# Edits to a nanobody directed at enamine/imine deaminase

The target is enamine/imine deaminase: MTVTHHDSNARMSQITVHNGTVYLAGQVPSDPSADMRGQTEQVLARIDDLLARAGTSKAQLIAAQIWVTSMAEFDQMNAAWDSWVVPGRPPVRAAVEAKLAKPEWKVEIMVTAALPEG

The starting binder is a nanobody, numbered sequentially rather than by an antibody scheme: EVQVVESGGGLVQPGGSLRLSCAASGFTVPFSKLVVGWYRQAPGNQHERVAIILPIGITVYPDSVKGRFTISRDNAKNTGYLQMNSLKSEDTAVYYCAAIEPGPGLTYYWGQGTQVTVSS

Here is the predicted structure of the unmutated complex.
């Protein structure tokens, strides 16, 4: 059972694959001047890109961990999430408050997904 | 029209080799962005994924075929391949190619299947 890595530097990989499961690194917004909804949309778009590069999609999501910096903005995050998630195929999800590595980031999301099973 | 067509199946002795081909056409996205997968089904069994190759080049195999089967692709020819070596009677099945388009969802395009029979 071999772990494979893609888009790596000395510290981390953006994609790993093991036993038919794709793991993405936590994604953060590229333009943190946006509000919570906009930052969440950026993060979800980046997740779409990485999943497609890995050969899968959000229809195959297994799990999502969401960190937000303020629960007061939770509904804004969910507005972006609910518009993005595939009806009938939501992953297991936890969303919690935490400080993130940069103060301007409002949201970070880390997902796992299955490879296409047929 | 999107088409996926397998070829290369047949009858082979135990220990022999076969190479299956999977020709894809009619997609609006480049073949290099598709996933290619090989699946098999023997009578009375559920289908089994035996190889998958991702757009980023990563390949995945179950333990039952690892070391014996090799998936590859030629993006210039829009074709995927499954090299099957050291074939065993247990490998007897209909083999199906899928070209899989990632996107908001996954869209599977299946071939019609090609029979592989391993017997003495």
């Amino acid at each position: 059972m071999t772990v494979t890595h893609h888009d790596s530097n000395a510290r981390m990989s953006q994609i790993t694959v093991h036993n038919g499961t794709v793991y993405l690194a936590g994604q953060v917004p590229s333009d943190p001047s946006a509000d919570m909804r906009g930052q969440t949309e950026q993060v979800l778009a980046r997740i779409d890109d990485l999943l497609a590069r890995a050969g899968t999609s959000k229809a195959q999501l297994i799990a999502a961990q969401i960190w937000v910096t303020s629960m007061a903005e939770f509904d804004q995050m969910n507005a972006a999430w609910d518009s993005w998630v595939v009806p009938g195929r939501p992953p297991v999800r936890a969303a919690v408050e935490a400080k993130l590595a940069k103060p301007e980031w409002k949201v970070e999301i880390m997902v796992t997904a299955a490879l296409p099973e047929g | 029209e999107v088409q996926v067509v397998e070829s290369g199946g047949g009858l082979v002795q135990p220990g022999g080799s076969l190479r299956l081909s999977c020709a894809a056409s009619g997609f609006t996205v480049p073949f290099s962005k598709l996933v290619v997968g090989w699946y098999r089904q023997a009578p009375g069994n559920q289908h089994e994924r035996v190889a998958i190759i991702l757009p980023i080049g990563i390949t995945v195999y179950p333990d039952s075929v690892k070391g014996r089967f090799t998936i590859s692709r030629d993006n210039a020819k829009n074709t995927g391949y499954l090299q099957m070596n050291s074939l065993k009677s247990e490998d007897t099945a209909v083999y199906y190619c899928a070209a899989i388009e990632p996107g908001p969802g996954l869209t599977y395009y299946w071939g019609q299947g090609t029979q592989v029979t391993v017997s003495s």

Every structure and effect on binding described here is a computed prediction, presumably a reasonable guess, and none has been measured.

Round 1. With asparagine in place of Pro102, in the binder's CDR3, the modelled interface is essentially unchanged. The proline rests against target Ala52 and Gly55, where a helix gives way to a loop. Asparagine keeps the Ala52 contact and forms hydrogen bonds to the target backbone at Ala52 and Thr56. These bonds may only offset the loss of the rigid ring and the cost of burying an amide. The starting design remains the template, the best design so far and the one to which edits are made.

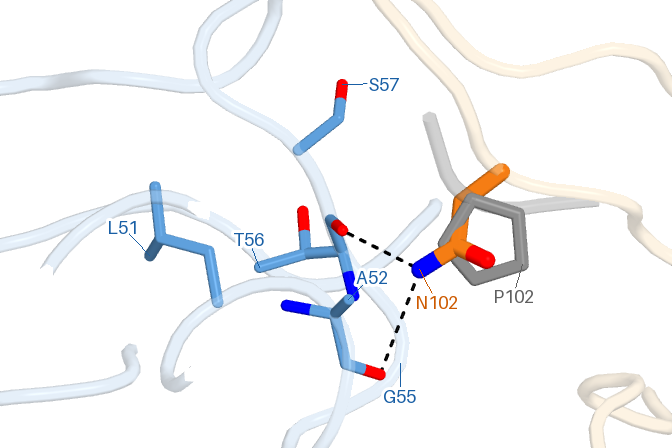
Asparagine (orange) in place of binder Pro102 (gray), with target Leu51, Ala52, Gly55, Thr56 and Ser57 in blue. Only one of the repeated predictions is pictured each time, with dashes for its possible hydrogen bonds; the text counts only contacts that most of the models share.

Round 2. Tryptophan in place of Ile100, in CDR3, makes the modelled interface deteriorate. Isoleucine lies against the ring of target Pro116, whereas the variant cannot be placed reliably on the target. The indole is probably too bulky for this space. Ile100 stays.

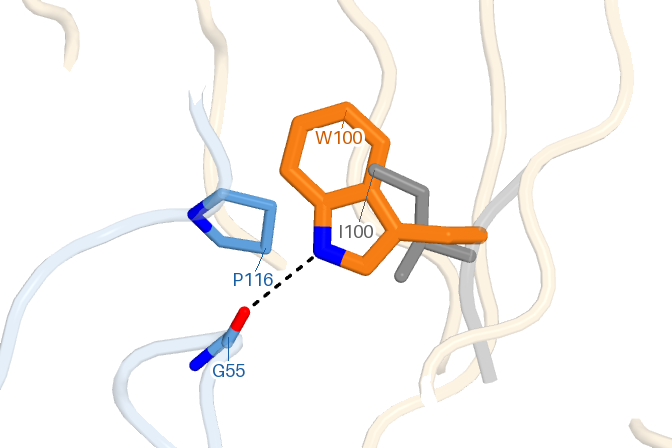
Tryptophan in place of binder Ile100, beside target Gly55 and Pro116.

Round 3. Arginine in place of Ile56, in CDR2, improves the modelled interface. Isoleucine's contacts with target His6 and Arg53 give way to a salt bridge with target Asp7, which in this setting appears to outweigh the nearby positive charge of Arg53. Elsewhere, binder Arg49 gains a hydrogen bond to the backbone of target Leu115, and binder Pro55 loses its contact with target Gly55. This variant becomes the template.

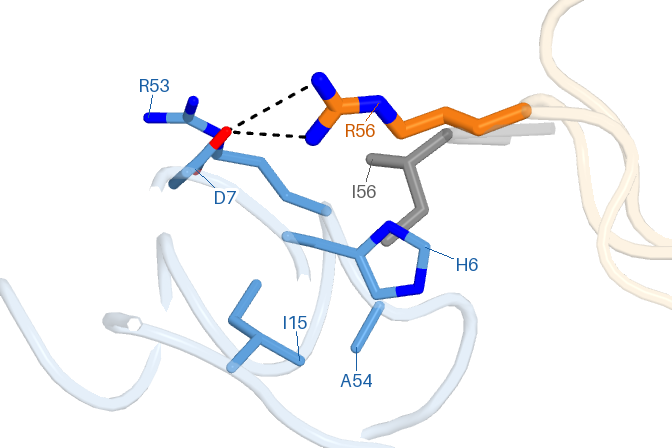
Arginine in place of binder Ile56, with target His6, Asp7, Ile15, Arg53 and Ala54.

Round 4. CDR3 receives threonine in place of Pro102, leucine in place of Gly103, histidine in place of Pro104 and serine in place of Leu106. The modelled interface deteriorates sharply, and no dependable binding geometry emerges. In the template, Leu106 nestles among target Thr56, Ser57, Gln60 and Pro116, Pro102 meets target Ala52 and Gly55, and the other two residues only skim the surface. Losing the leucine's bulk or the loop shape set by two prolines and a glycine could be responsible, but the effects cannot be separated. None of the edits is kept.

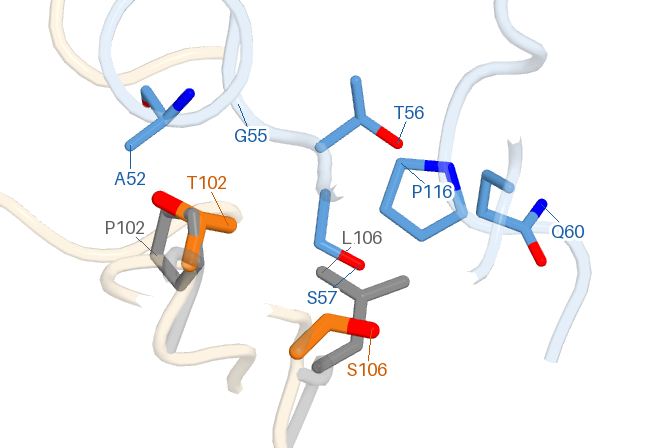
Serine in place of binder Leu106 and threonine in place of Pro102, overlaid on the template's pose, with target Ala52, Thr56, Ser57, Gln60 and Pro116.

Round 5. With threonine in place of Val35, in CDR1, the modelled interface deteriorates. Valine sits against target Gly55, while the variant's placement is uncertain. Threonine has nearly the same shape but carries a hydroxyl, which may go unsatisfied in this particular template. The edit is not adopted.

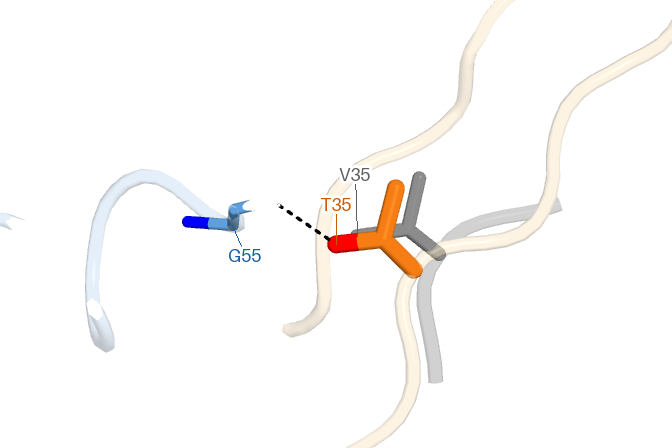
Threonine in place of binder Val35, next to target Gly55.

Round 6. Glutamate in place of Gly105, in CDR3, leaves the modelled interface about level. Both residues only graze target Ser57, so the added carboxylate seems to find neither a partner nor an obstacle here. The template stands.

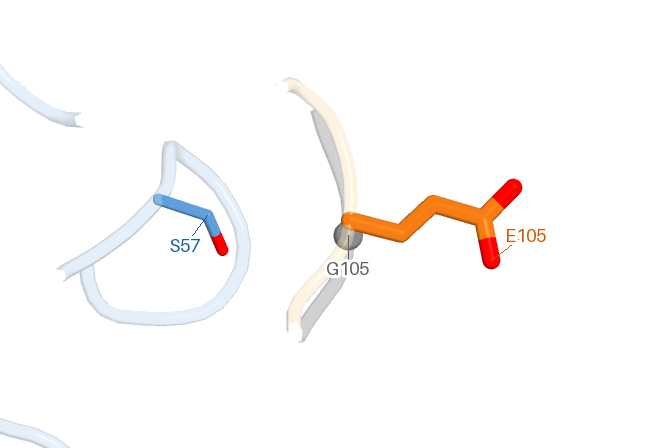
Glutamate in place of binder Gly105, near target Ser57.

Round 7. Aspartate in place of Pro104, in CDR3, causes a large deterioration of the modelled interface. The proline makes only glancing contact with target Ser57, Lys58 and Ala59, yet the variant has no trustworthy placement, even though an acid might be expected to suit the lysine. The contacts do not explain this, although the proline may help hold the loop in shape. Pro104 is retained.

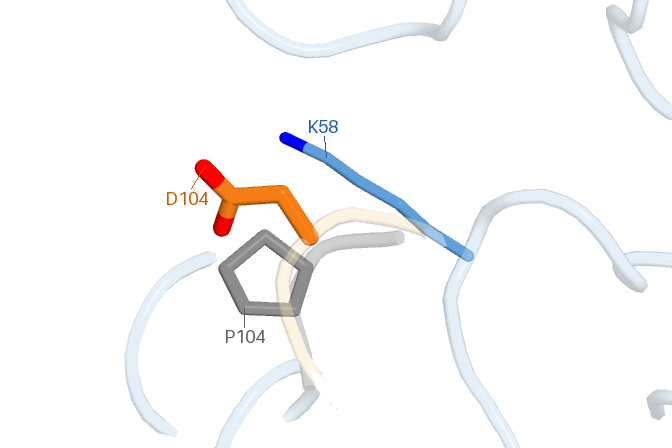
Aspartate in place of binder Pro104, near target Lys58.

Round 8. With glycine in place of Leu54, in CDR2, the modelled interface deteriorates markedly. The leucine makes a hydrophobic contact with target Leu115, and without it the binder's position is unresolved. This template may depend on that contact, or may tolerate a more flexible CDR2 poorly. The template is unchanged.

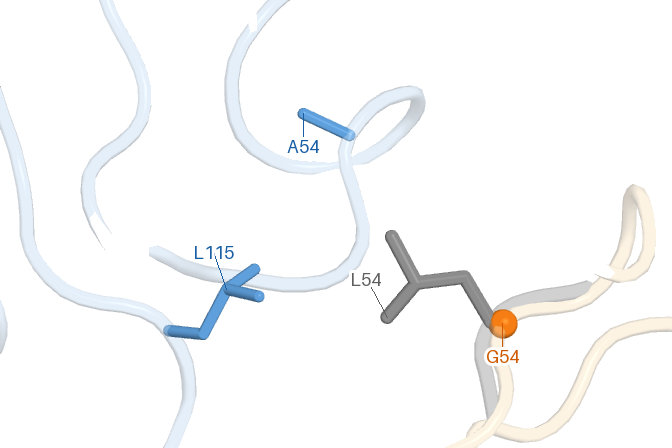
Glycine in place of binder Leu54, overlaid on the template's pose, with target Ala54 and Leu115.

Round 9. The edits are valine in place of Ile52, isoleucine in place of Val60 and leucine in place of Tyr61, all in CDR2, with proline in place of Ile100 in CDR3. The modelled interface deteriorates greatly. In the template, binder Ile52, Val60 and Ile100 together cover target Leu115 and Pro116, while binder Tyr61 just brushes target Met1. The variant yields no reliable contacts to compare. Reshaping this nonpolar surface plausibly spoils its fit, though no single edit can be blamed. All are discarded.

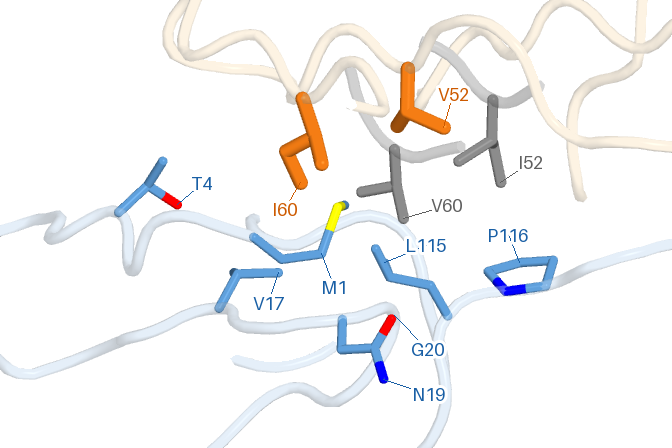
Isoleucine in place of binder Val60 and valine in place of Ile52, with target residues including Val17, Gly20, Leu115 and Pro116.

Round 10. Serine in place of Pro30, threonine in place of Arg56, alanine in place of Val60 and valine in place of Pro102, spread over all three CDRs, leave the modelled interface much as it was. Binder position 30 has no consistent target contact before or after. Thr56 gives up the salt bridge to target Asp7, and Ala60 scarcely reaches target Leu115. Meanwhile, Val102 keeps the proline's contacts and adds target Thr56, and binder Leu54 picks up target Ala54. The gains and losses may cancel, and the template stays as it is.

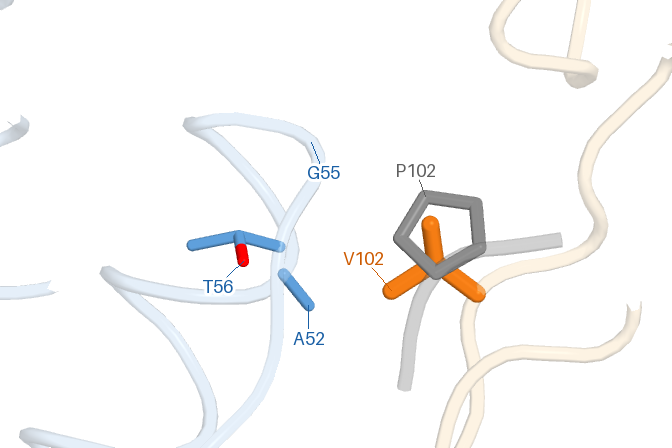
Valine in place of binder Pro102, with target Ala52, Gly55 and Thr56.

Round 11. Histidine in place of Val35 in CDR1 accompanies asparagine in place of Gly103, arginine in place of Gly105 and phenylalanine in place of Tyr108 in CDR3. The modelled interface deteriorates severely, leaving the binder without a well-defined position. Tyr108 lies against target Pro116 and Gly118 and hydrogen-bonds to the backbone of Glu117 and Gly118, and phenylalanine lacks the hydroxyl for such bonds. Histidine may also crowd target Gly55, and replacing two glycines that lightly touch the target may alter the loop. The causes cannot be told apart, and nothing is carried forward.

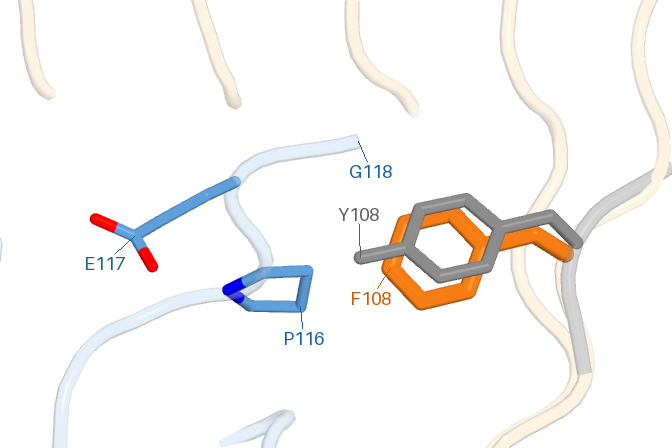
Phenylalanine in place of binder Tyr108, overlaid on the template's pose, with target Pro116, Glu117 and Gly118.

Round 12. With tryptophan in place of Ile52, alanine in place of Leu54 and histidine in place of Ile58 in CDR2, plus valine in place of Ile100 in CDR3, the modelled interface deteriorates steeply. Binder Ile52, Leu54 and Ile100 contact the target's Leu115–Pro116 segment, and Ile58 lies on target Thr4 and His6. The variant cannot be positioned with confidence. Enlarging one aliphatic side chain, trimming two and making another polar probably disrupts the fit of the two surfaces. The template is retained.

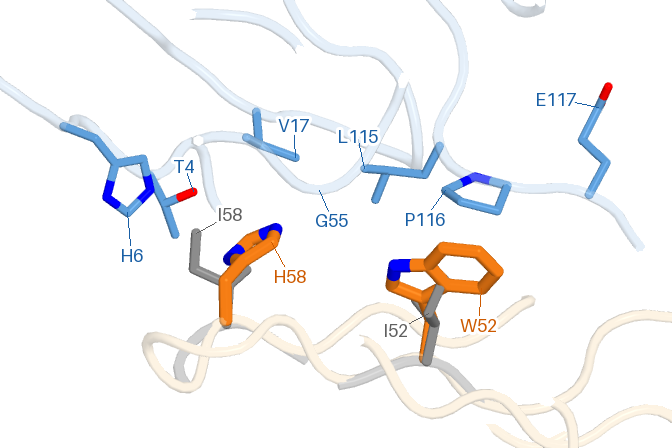
Tryptophan in place of binder Ile52 and histidine in place of Ile58, overlaid on the template's pose, with target Thr4, His6, Val17, Leu115 and Pro116.

Round 13. This round combines asparagine in place of Ile52 and alanine in place of Val60 in CDR2 with valine in place of Pro102 and isoleucine in place of Tyr108 in CDR3. A large deterioration of the modelled interface follows, with no credible arrangement of the complex. Ala60 and Val102 are tolerated in round 10, so suspicion falls on the other two edits. Asn52 would put a polar amide against nonpolar target Leu115 and Pro116, and Ile108 cannot reproduce the tyrosine's hydrogen bonds. The edits are dropped.

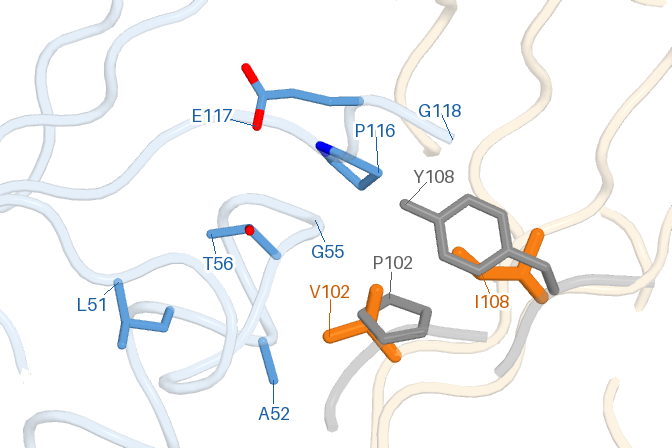
Valine in place of binder Pro102 and isoleucine in place of Tyr108, overlaid on the template's pose, with target Ala52, Gly55, Thr56 and Pro116 to Gly118.

Round 14. Proline in place of Ile100, now on its own, makes the modelled interface deteriorate strongly. The side chain that meets target Pro116 is replaced, and the binder's placement becomes unreliable. Proline also removes a backbone NH and may distort the base of CDR3. This edit could be enough to account for round 9, although that does not clear the other edits made there. Ile100 is kept.

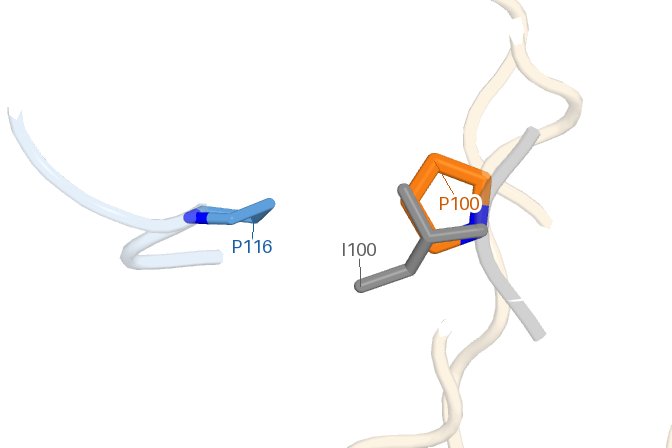
Proline in place of binder Ile100, overlaid on the template's pose, with target Pro116.

Round 15. The edits are threonine in place of Val35 in CDR1, isoleucine in place of Arg56 in CDR2, and arginine in place of Glu101 and glutamate in place of Gly105 in CDR3. The modelled interface improves greatly. Where valine simply rests against target Gly55, Thr35 hydrogen-bonds to its backbone. The restored Ile56 trades the salt bridge for contacts with target His6, Ile15 and Arg53 and a main-chain hydrogen bond with Arg53. Glu105 reaches target Ala59 and Val86, well beyond the glycine's light touch on Ser57, while neither residue at binder position 101 steadily contacts the target. Binder Leu54, Pro55 and Ile58 gain contacts with target Ala54, Gly55 and Val17, respectively, although Arg49 and Ile52 let go of target Leu115, and Ile58 of target His6. Taken singly, Thr35 is unfavorable, Glu105 is neutral, Ile56 reverses an earlier gain and Arg101 is untested, so no one edit can be credited. All four enter the new template.

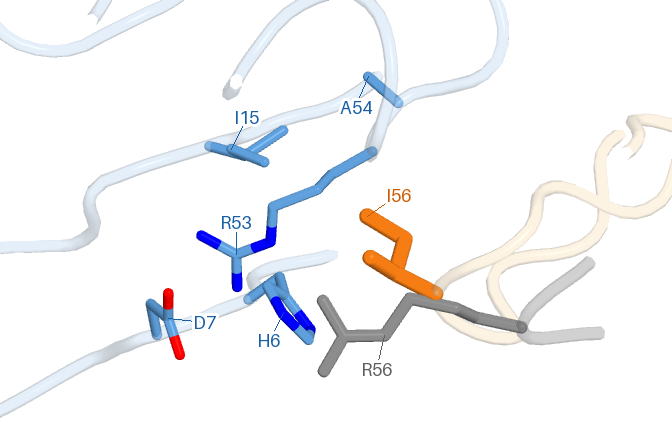
Isoleucine in place of binder Arg56, with target His6, Asp7, Ile15, Arg53 and Ala54.

Round 16. Glycine in place of Leu54, in CDR2 of the new template, improves the modelled interface. Leucine's contacts with target Ala54 and Leu115 shrink to a faint touch on Ala54 and Gly55. However, binder Ile58 shifts from target Thr4 to His6 and Ala54, and binder Val60 gains target Gly20. Removing the side chain may let the rest of CDR2 settle closer. The same edit is strongly unfavorable in round 8, so its benefit appears to depend on the edits of round 15. Gly54 is kept.

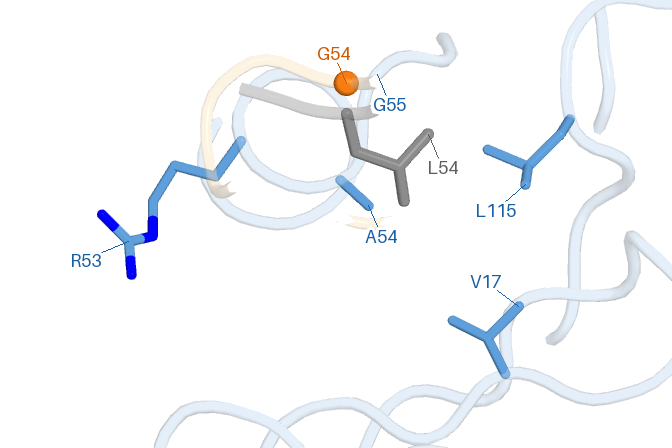
Glycine in place of binder Leu54, with target Val17, Arg53, Ala54, Gly55 and Leu115.

The design from round 16 is the best overall: EVQVVESGGGLVQPGGSLRLSCAASGFTVPFSKLTVGWYRQAPGNQHERVAIIGPIGITVYPDSVKGRFTISRDNAKNTGYLQMNSLKSEDTAVYYCAAIRPGPELTYYWGQGTQVTVSS

It differs from the start by threonine in place of Val35, glycine in place of Leu54, arginine in place of Glu101 and glutamate in place of Gly105. Its modelled interface is greatly improved over the starting one and is predicted with confidence.

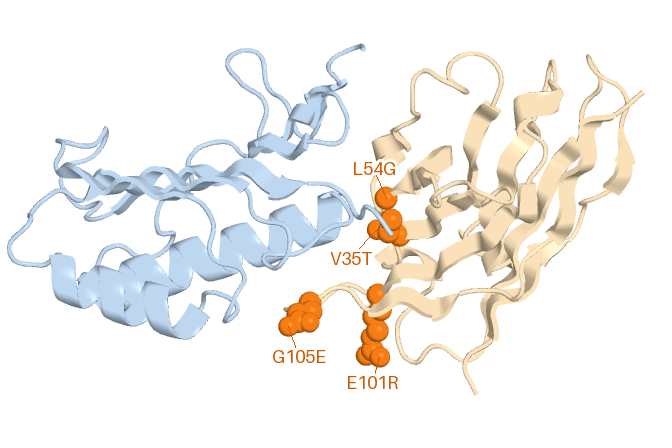
The whole final complex, with the target in pale blue, the binder in pale orange and the side chains that differ from the start as orange spheres.

The predictions favor a binder that surrounds the target's C-terminal segment, Leu115 to Gly118, with nonpolar side chains while hydrogen-bonding to its backbone. Aliphatic residues at binder Ile52, Ile100 and Leu106 enclose target Pro116, and binder Val60 meets target Leu115. Binder Tyr108, with framework Tyr39 and Arg49, supplies the hydrogen bonds, and Trp110 lies against target Gly118. Among these, the evidence is most direct for Ile100, since the others are either unedited or changed only in groups.

Along target Ala52 to Gln60, the predictions favor close approach to the backbone, with compact Thr35 and Gly54 in the binder and with Gly103 and Pro104 preserved for the loop's shape and main-chain hydrogen bonds. Binder Ile56 and Ile58 cover the patch around target His6, and Glu105 extends to target Ala59 and Val86. A salt bridge to target Asp7 is optional, and binder position 102 tolerates asparagine and, in one combination, valine.

The predictions disfavor tryptophan or proline at binder position 100, aspartate at 104, and combined edits that disturb Ile52, Leu106 or Tyr108. They also disfavor Thr35 or Gly54 added singly to the Arg56 template: Thr35 is favored only in company with Ile56, Arg101 and Glu105, and Gly54 only once that set is in place.